# An antibody Fv against a DUF3263 domain-containing protein from unclassified Microbacterium

Target sequence: MSPVSLLAFESRYPAHTPAKVQAIERELRVSAVRYYQLLNRAACSDEGVVADPITARRVRERPPQATRRHVCTSVCHSAHRFV

Starting heavy and light variable domains, each numbered sequentially: VH: DVQLQESGPSLVKPSQTLSLTCSVTGDSVASTEWSWIRKFPGNRLEYMGYVDDEGDTDYNPSLKSRISITRDTSKNQYYLDLNSVTTEDTATYYCANLDFDYWGQGTLVTVSA VL: DIVLTQSPATLSVTPGNSVSLSCRASQSVEAMLHWYQQKSHESPRLLIKFASIRVSGIPSRFSGSGSGTDFTLSINSVETEDFGMYFCQQIAAFPTTFGGGTKLEIK

The predicted pose of the binder on its target:
Amino acid sequence: MSPVSLLAFESRYPAHTPAKVQAIERELRVSAVRYYQLLNRAACSDEGVVADPITARRVRERPPQATRRHVCTSVCHSAHRFV
Amino acid sequence: DVQLQESGPSLVKPSQTLSLTCSVTGDSVASTEWSWIRKFPGNRLEYMGYVDDEGDTDYNPSLKSRISITRDTSKNQYYLDLNSVTTEDTATYYCANLDFDYWGQGTLVTVSA
Amino acid sequence: DIVLTQSPATLSVTPGNSVSLSCRASQSVEAMLHWYQQKSHESPRLLIKFASIRVSGIPSRFSGSGSGTDFTLSINSVETEDFGMYFCQQIAAFPTTFGGGTKLEIK
Repeated sequence: MSPVSLLAFESRYPAHTPAKVQAIERELRVSAVRYYQLLNRAACSDEGVVADPITARRVRERPPQATRRHVCTSVCHSAHRFV
Repeated sequence: DVQLQESGPSLVKPSQTLSLTCSVTGDSVASTEWSWIRKFPGNRLEYMGYVDDEGDTDYNPSLKSRISITRDTSKNQYYLDLNSVTTEDTATYYCANLDFDYWGQGTLVTVSA
Repeated sequence: DIVLTQSPATLSVTPGNSVSLSCRASQSVEAMLHWYQQKSHESPRLLIKFASIRVSGIPSRFSGSGSGTDFTLSINSVETEDFGMYFCQQIAAFPTTFGGGTKLEIK
């Protein structure tokens, strides 16, 4: 699943709701937890940032999720302060 | 159908390293993330940490560098090492998958002099 | 760490009656909350994921509701096999944390 597709999906479903979980599993055919792992990697990737810089920044500024942690550069963490 | 099974010693002396194995069938250890969780006497559950599909790890800060989680993809196993144990580490240890819908049966480890 | 507080600590119920179990989070976890049943000498059994989605194979008498900080597990028409411990778990922030549990006893 490409960073472009993941960020496009996140842009359509920004709220973390049970309805989003069902949409993830139905449309993307991965578990919701796996989606969030892949999403965090996409938001830190060059391809993802180029494709959707706004959504990628929003994802990077969220606290790390429970089942994983993906650490971007210190620039990503500092950018949280300038929204 | 995914199955997980914990194995290792049931008794460990204080200051030693507690070492456990989780054997996985029905899925590849390399394909996703795997976790260790423990349950203390008195029914308190504590998440210990994970190893993910890229081999990266993260650990509960409460365990402070005493913990190491590793994997062997050729054996389809992942491992827990907990260093410098005390009686407070007496618990039932579980392995579980990314989604927490498959758990091992649990193994009781007693830390006693 | 996000603290989950479950209440009551113990709940006694006559089979056939319905119960509700509470889980409250120290800060918002949105819908990122799971419910488990654990019987003596067994591993936890995932009942409800993401606050309200029943896991395949779980009886329809189990349901979950809530978001943010207040969550409820409901069991309609409790059966004798439902006794045991029930835990909530948040997966919104690392490390994932669990509630202290509610013991369901058959009166």

Every structure and outcome here reflects how a prediction model saw the interface, and none was measured in a lab.

## Light CDR3 and the target's loop

The first variant carried light F94Y, in CDR3, where the phenylalanine had rested against the target's Ala66. It came out ahead in the prediction and became the baseline. Tyr94 lay along the target's loop from Ala66 through Thr67 and Arg68 to Arg69, while light Met32 picked up target Pro64. A ring with a polar tip probably suited this arginine-rich stretch better than a purely hydrophobic one.

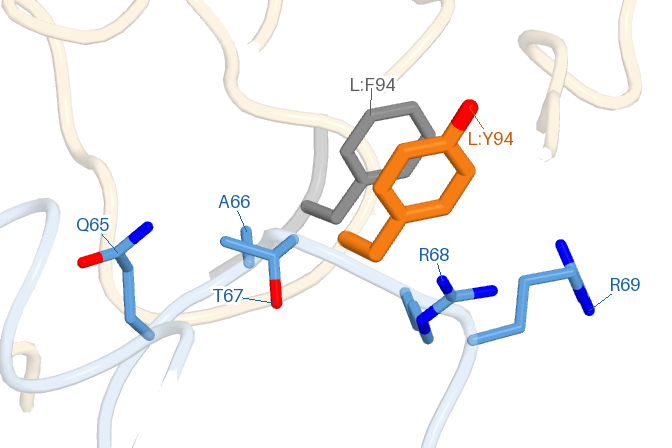
Light F94Y beside target residues Gln65 to Arg69, with the old side chain in gray, the new one in orange and the target's residues in blue. Dashes in these pictures mark polar contacts in a single prediction; a bond that most other predictions lack is treated as absent in the text.

## Heavy-chain acids and light CDR2

Heavy E54Q and D99I were tried together. Glu54, in CDR2, had packed against the target's Arg41 and formed a salt bridge with it, and Asp99, in CDR3, had hydrogen-bonded to target Ser31. The pair was predicted to destabilize the complex severely. The variant could not be placed reliably on the target. Glutamine gave up a charge and isoleucine a hydrogen-bonding group, but their effects could not be separated.

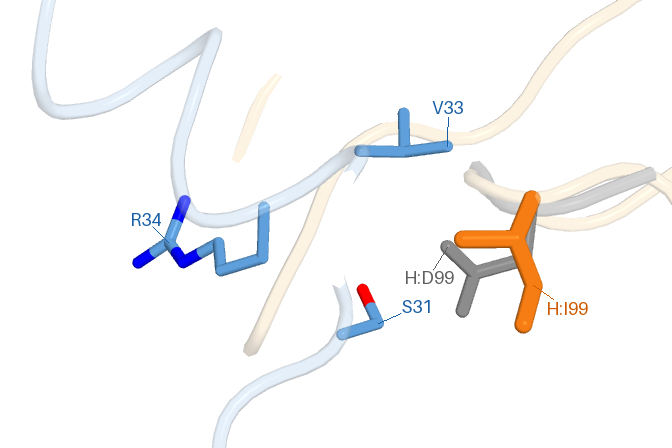
Heavy D99I near target Ser31, Val33 and Arg34, with the variant laid onto the earlier design's pose.

Light I53H changed a CDR2 isoleucine that sat against Pro18, Val21 and Gln22 on a target helix. Predicted affinity decreased sharply. With no dependable binding mode to inspect, I could only infer that a flat, polar imidazole was a poor partner for the proline and valine.

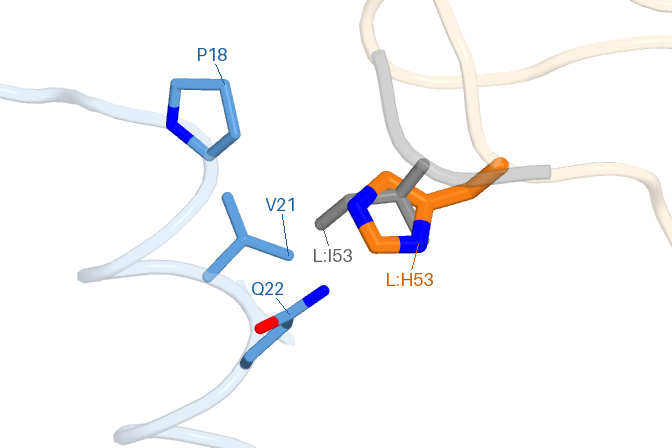
Light I53H beside target Pro18, Val21 and Gln22.

Heavy D99S, on its own, replaced the aspartate bonded to target Ser31. This variant fell far behind in the prediction, and its position on the target was again uncertain. Serine can hydrogen-bond, so polarity alone seemed insufficient. Like isoleucine, it lacked the carboxylate that this site apparently needed.

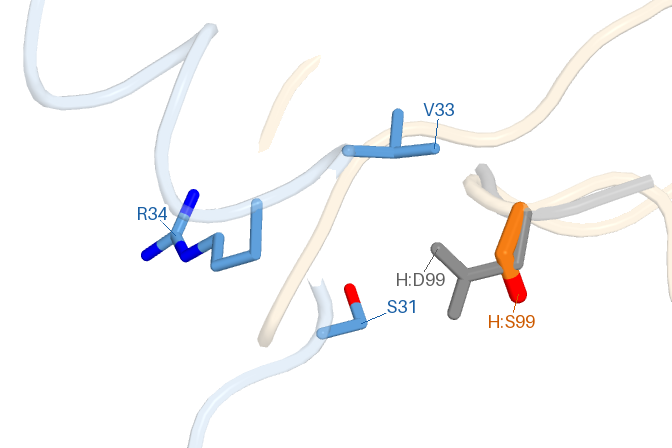
Heavy D99S near target Ser31, Val33 and Arg34, with the variant laid onto the earlier design's pose.

## Light CDR1 and CDR3

The next variant combined light A31Y and A92S. Ala31, in CDR1, had touched the target's Thr17 and Pro18, while Ala92, in CDR3, had only grazed target Pro63, Gln65 and Ala66. Together the mutations were expected to help, and both entered the baseline.

Tyr31 kept the same two partners. Ser92 made a backbone-to-backbone hydrogen bond with Ala66, as light Ile91 lost its own. Light Tyr94 also left Ala66, and heavy Pro61 reached target Arg69. The loops may have settled into a better fit, though neither mutation could be credited alone.

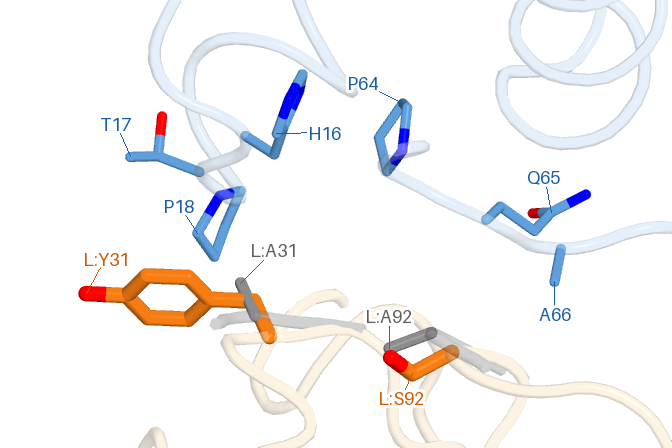
Light A31Y and A92S with target His16 to Pro18 and Pro64 to Ala66.

Heavy D101K was then paired with light Y94F. Asp101, in heavy CDR3, had no lasting contact with the target, whereas Tyr94 lay on target Thr67, Arg68 and Arg69. The combination came out behind in the prediction. Lys101 found no steady partner either, and Phe94 touched Ala66 and Arg68 but missed Thr67 and Arg69. That agreed with the earlier preference for tyrosine, although the charge reversal could also have contributed.

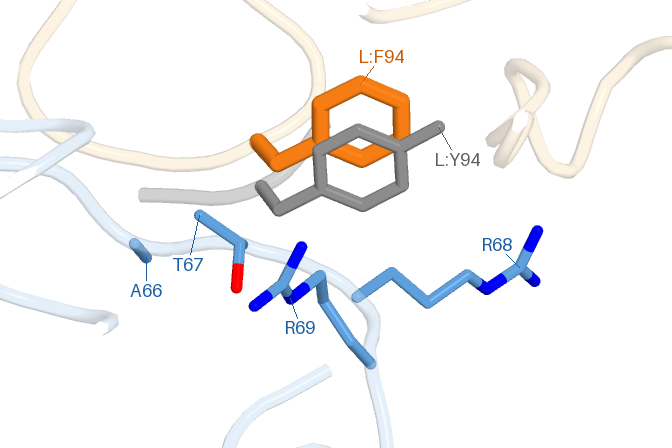
Light Y94F beside target Ala66 to Arg69.

## Heavy CDR2 and the light-chain contacts

Heavy D53S altered a CDR2 aspartate that formed salt bridges with both Arg34 and Arg41 on a target helix. It was expected to hurt badly. Ser53 merely brushed Arg41. Heavy Asp52 also lost its salt bridges to target Arg41 and Arg68, and heavy Tyr50 its hydrogen bond to the backbone of target Thr67. Light Tyr94 regained Ala66, but removing one charge seemed to have loosened a whole polar network.

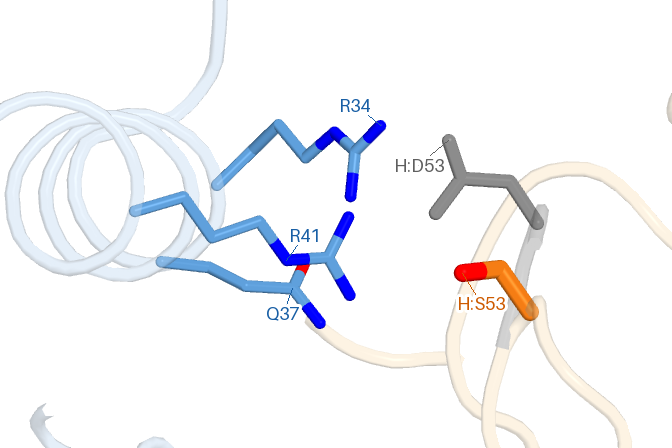
Heavy D53S with target Arg34, Gln37 and Arg41.

In light CDR2, F50I replaced a ring that packed against the target's Val21, Ala32 and Val33. Predicted affinity dropped steeply. Ile50 touched target Pro18 and Val21 but no longer reached Ala32 or Val33. The ring's length had probably let it span two helical patches, which a shorter, branched side chain could not do.

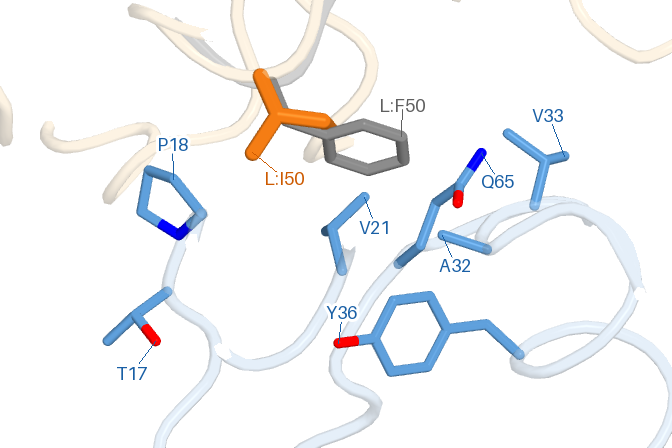
Light F50I among target residues including Pro18, Val21, Ala32 and Val33.

Light S92L changed the residue whose backbone was bonded to that of target Ala66. The mutation was predicted to destabilize the complex. Leu92 lost the bond and only skimmed target Pro64, Gln65 and Ala66, while light Met32 let go of Pro64 and light Ile91 of Gln65. Leucine has the same backbone groups as serine, so its bulk presumably kept the two loops from approaching closely.

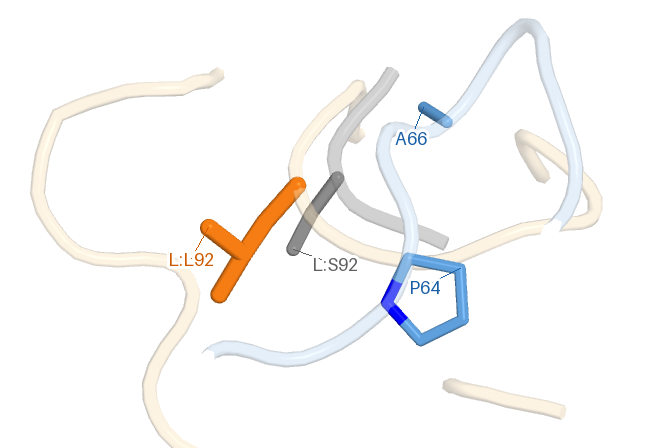
Light S92L beside target Pro64 and Ala66.

Heavy D53Q returned to the aspartate between target Arg34 and Arg41. The prediction put it far behind the baseline. Gln53 made only glancing contact with Arg34, Gln37 and Arg41. Heavy Tyr50 lost its bond to target Thr67, and packing by heavy Glu54 and light Met32 was reduced, despite contacts gained by heavy Asp58 and light Tyr94. Since neither a short nor a longer neutral residue could stand in, the negative charge was probably what mattered.

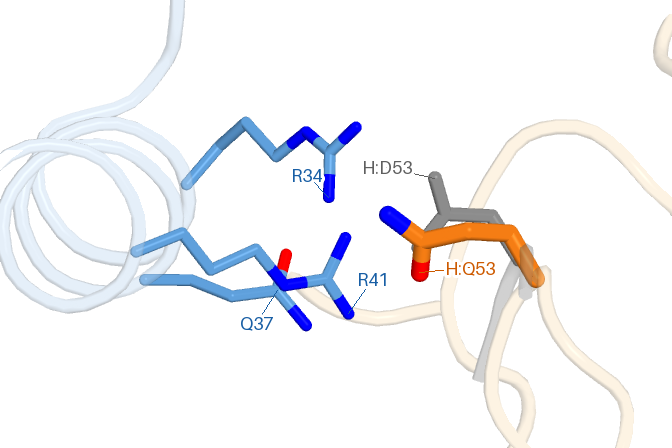
Heavy D53Q with target Arg34, Gln37 and Arg41.

Light I91R mutated a CDR3 isoleucine that packed on target Gln65. Predicted affinity increased, and the arginine was carried forward. Arg91 kept Gln65 and added target Val33, and light Tyr94 recovered Ala66. No salt bridge appeared, so the benefit likely came from a long side chain reaching both the target's loop and its helix.

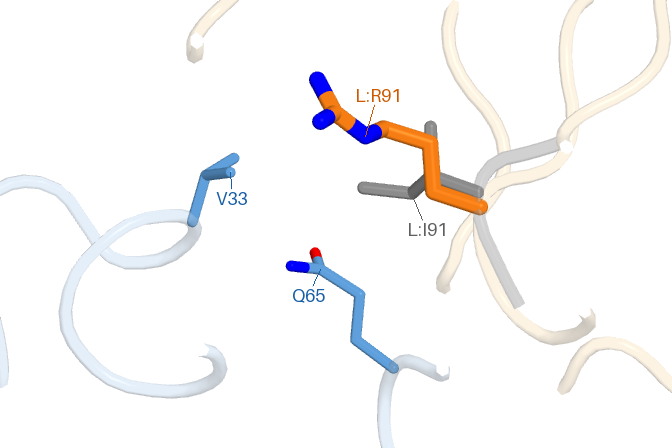
Light I91R with target Val33 and Gln65.

Light Y31L exchanged the tyrosine lying on target Thr17 and Pro18. The prediction was essentially unchanged, and the baseline kept tyrosine. Leu31 held both contacts, and heavy Leu98 gained one with target Gln37. Alanine, tyrosine and leucine had all touched the same pair, which suggested that this site did not require a ring.

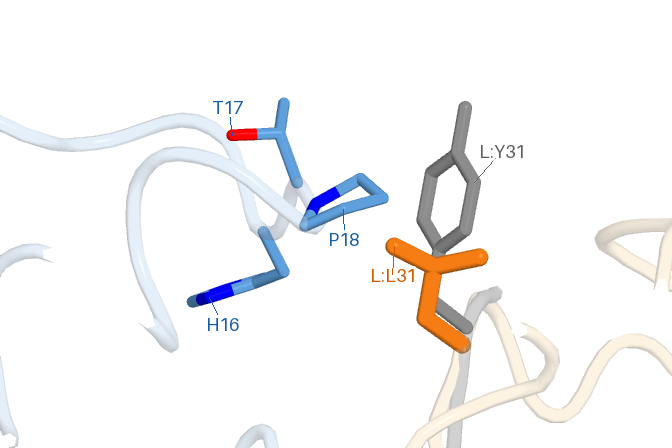
Light Y31L beside target His16, Thr17 and Pro18.

Heavy D58V replaced a CDR2 aspartate that packed against target Arg68 and Arg69, engaging the latter through both a salt bridge and a hydrogen bond to its backbone. The change was expected to hurt. Val58 scarcely reached Arg68, and heavy Tyr50 lost its hydrogen bond to that residue. Light Arg91 and Tyr94 slipped off target Gln65 and Arg69, respectively. The carboxylate had probably helped hold this loop against both chains.

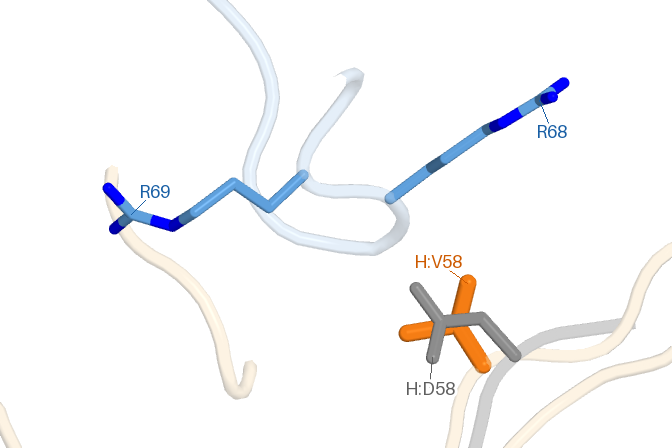
Heavy D58V beside target Arg68 and Arg69.

## Light CDR2 and its neighbors

Light F50I was tried again, now with light Arg91 present and Phe50 still on target Val21, Ala32 and Val33. It came out behind in the prediction, though by less than before. Ile50 once more touched only Pro18 and Val21. Arg91's own contact with Val33 may have softened the loss.

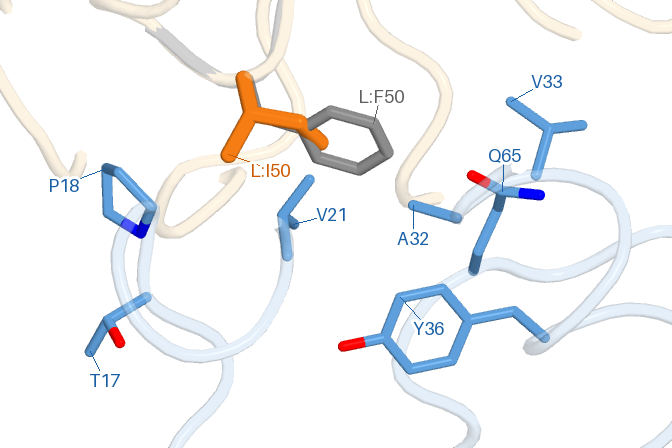
Light F50I in the Arg91 background, with target residues including Pro18, Val21, Ala32 and Val33.

Another variant joined light M32L to light F50I. Met32, in CDR1, had packed against target His16, Tyr36 and Pro64, and Phe50 against Val21, Ala32 and Val33. The pair was predicted to destabilize the complex strongly. Leu32 retained only Pro64, and Ile50 shifted as before. The backbone bond to target Ala66 passed from light Ser92 to Arg91, amid other rearrangements along that loop. Because F50I alone had cost less on this baseline, leucine probably added to the damage by lacking methionine's flexible reach.

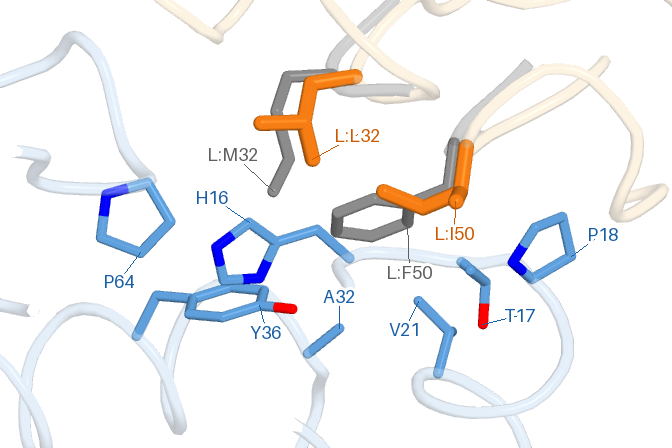
Light M32L and F50I with target residues including His16, Val21, Ala32, Tyr36 and Pro64.

Heavy D56G and light S52T changed a residue in each CDR2. Asp56 had only brushed target Arg68 and Thr73, and Ser52 had done likewise with target Pro18. Predicted affinity stayed about level, so neither mutation was kept. Gly56 made no steady contact, Thr52 packed on Pro18, and heavy Leu98 gained target Gln37. Both positions looked peripheral, although opposing effects could have cancelled.

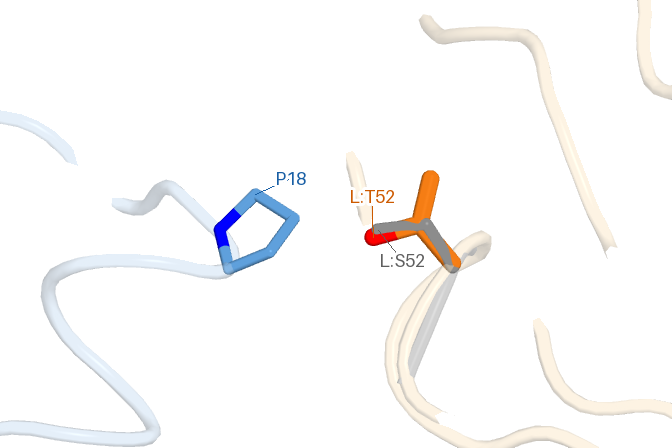
Light S52T beside target Pro18.

## What the target wants from a binder

The best design carried light A31Y, I91R, A92S and F94Y, with the heavy chain unchanged. It came out far ahead of the start in the prediction, with a confidently modelled interface.

Its sequence: VH: DVQLQESGPSLVKPSQTLSLTCSVTGDSVASTEWSWIRKFPGNRLEYMGYVDDEGDTDYNPSLKSRISITRDTSKNQYYLDLNSVTTEDTATYYCANLDFDYWGQGTLVTVSA VL: DIVLTQSPATLSVTPGNSVSLSCRASQSVEYMLHWYQQKSHESPRLLIKFASIRVSGIPSRFSGSGSGTDFTLSINSVETEDFGMYFCQQRSAYPTTFGGGTKLEIK

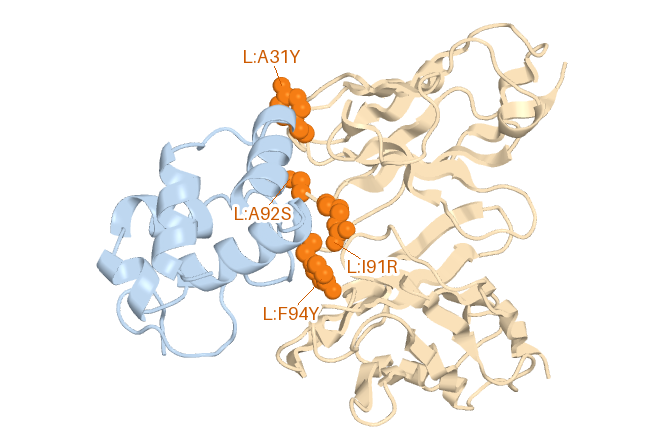
The whole final complex, with the target in pale blue, the binder in pale orange and the side chains that differ from the start as orange spheres.

On the heavy chain, the predictions favored acids: Asp53 between target Arg34 and Arg41, Asp58 at Arg69, and Asp99 at Ser31. Heavy Asp52 and Glu54 also formed modelled salt bridges, though neither was tested alone.

On the light chain, they favored side chains that fitted the target's surface closely. Phe50 spanned target Val21, Ala32 and Val33, Ile53 covered Pro18 and Val21, and Met32 reached His16, Tyr36 and Pro64. Along the target's loop, they preferred a long arginine at light 91, a small residue at 92 and tyrosine at 94. Light 31 accepted tyrosine or leucine.

The changes to avoid, by these predictions, were neutral replacements at heavy 53, 58 and 99, histidine at light 53, bulk at light 92, and shorter, branched side chains at light 50 and probably light 32.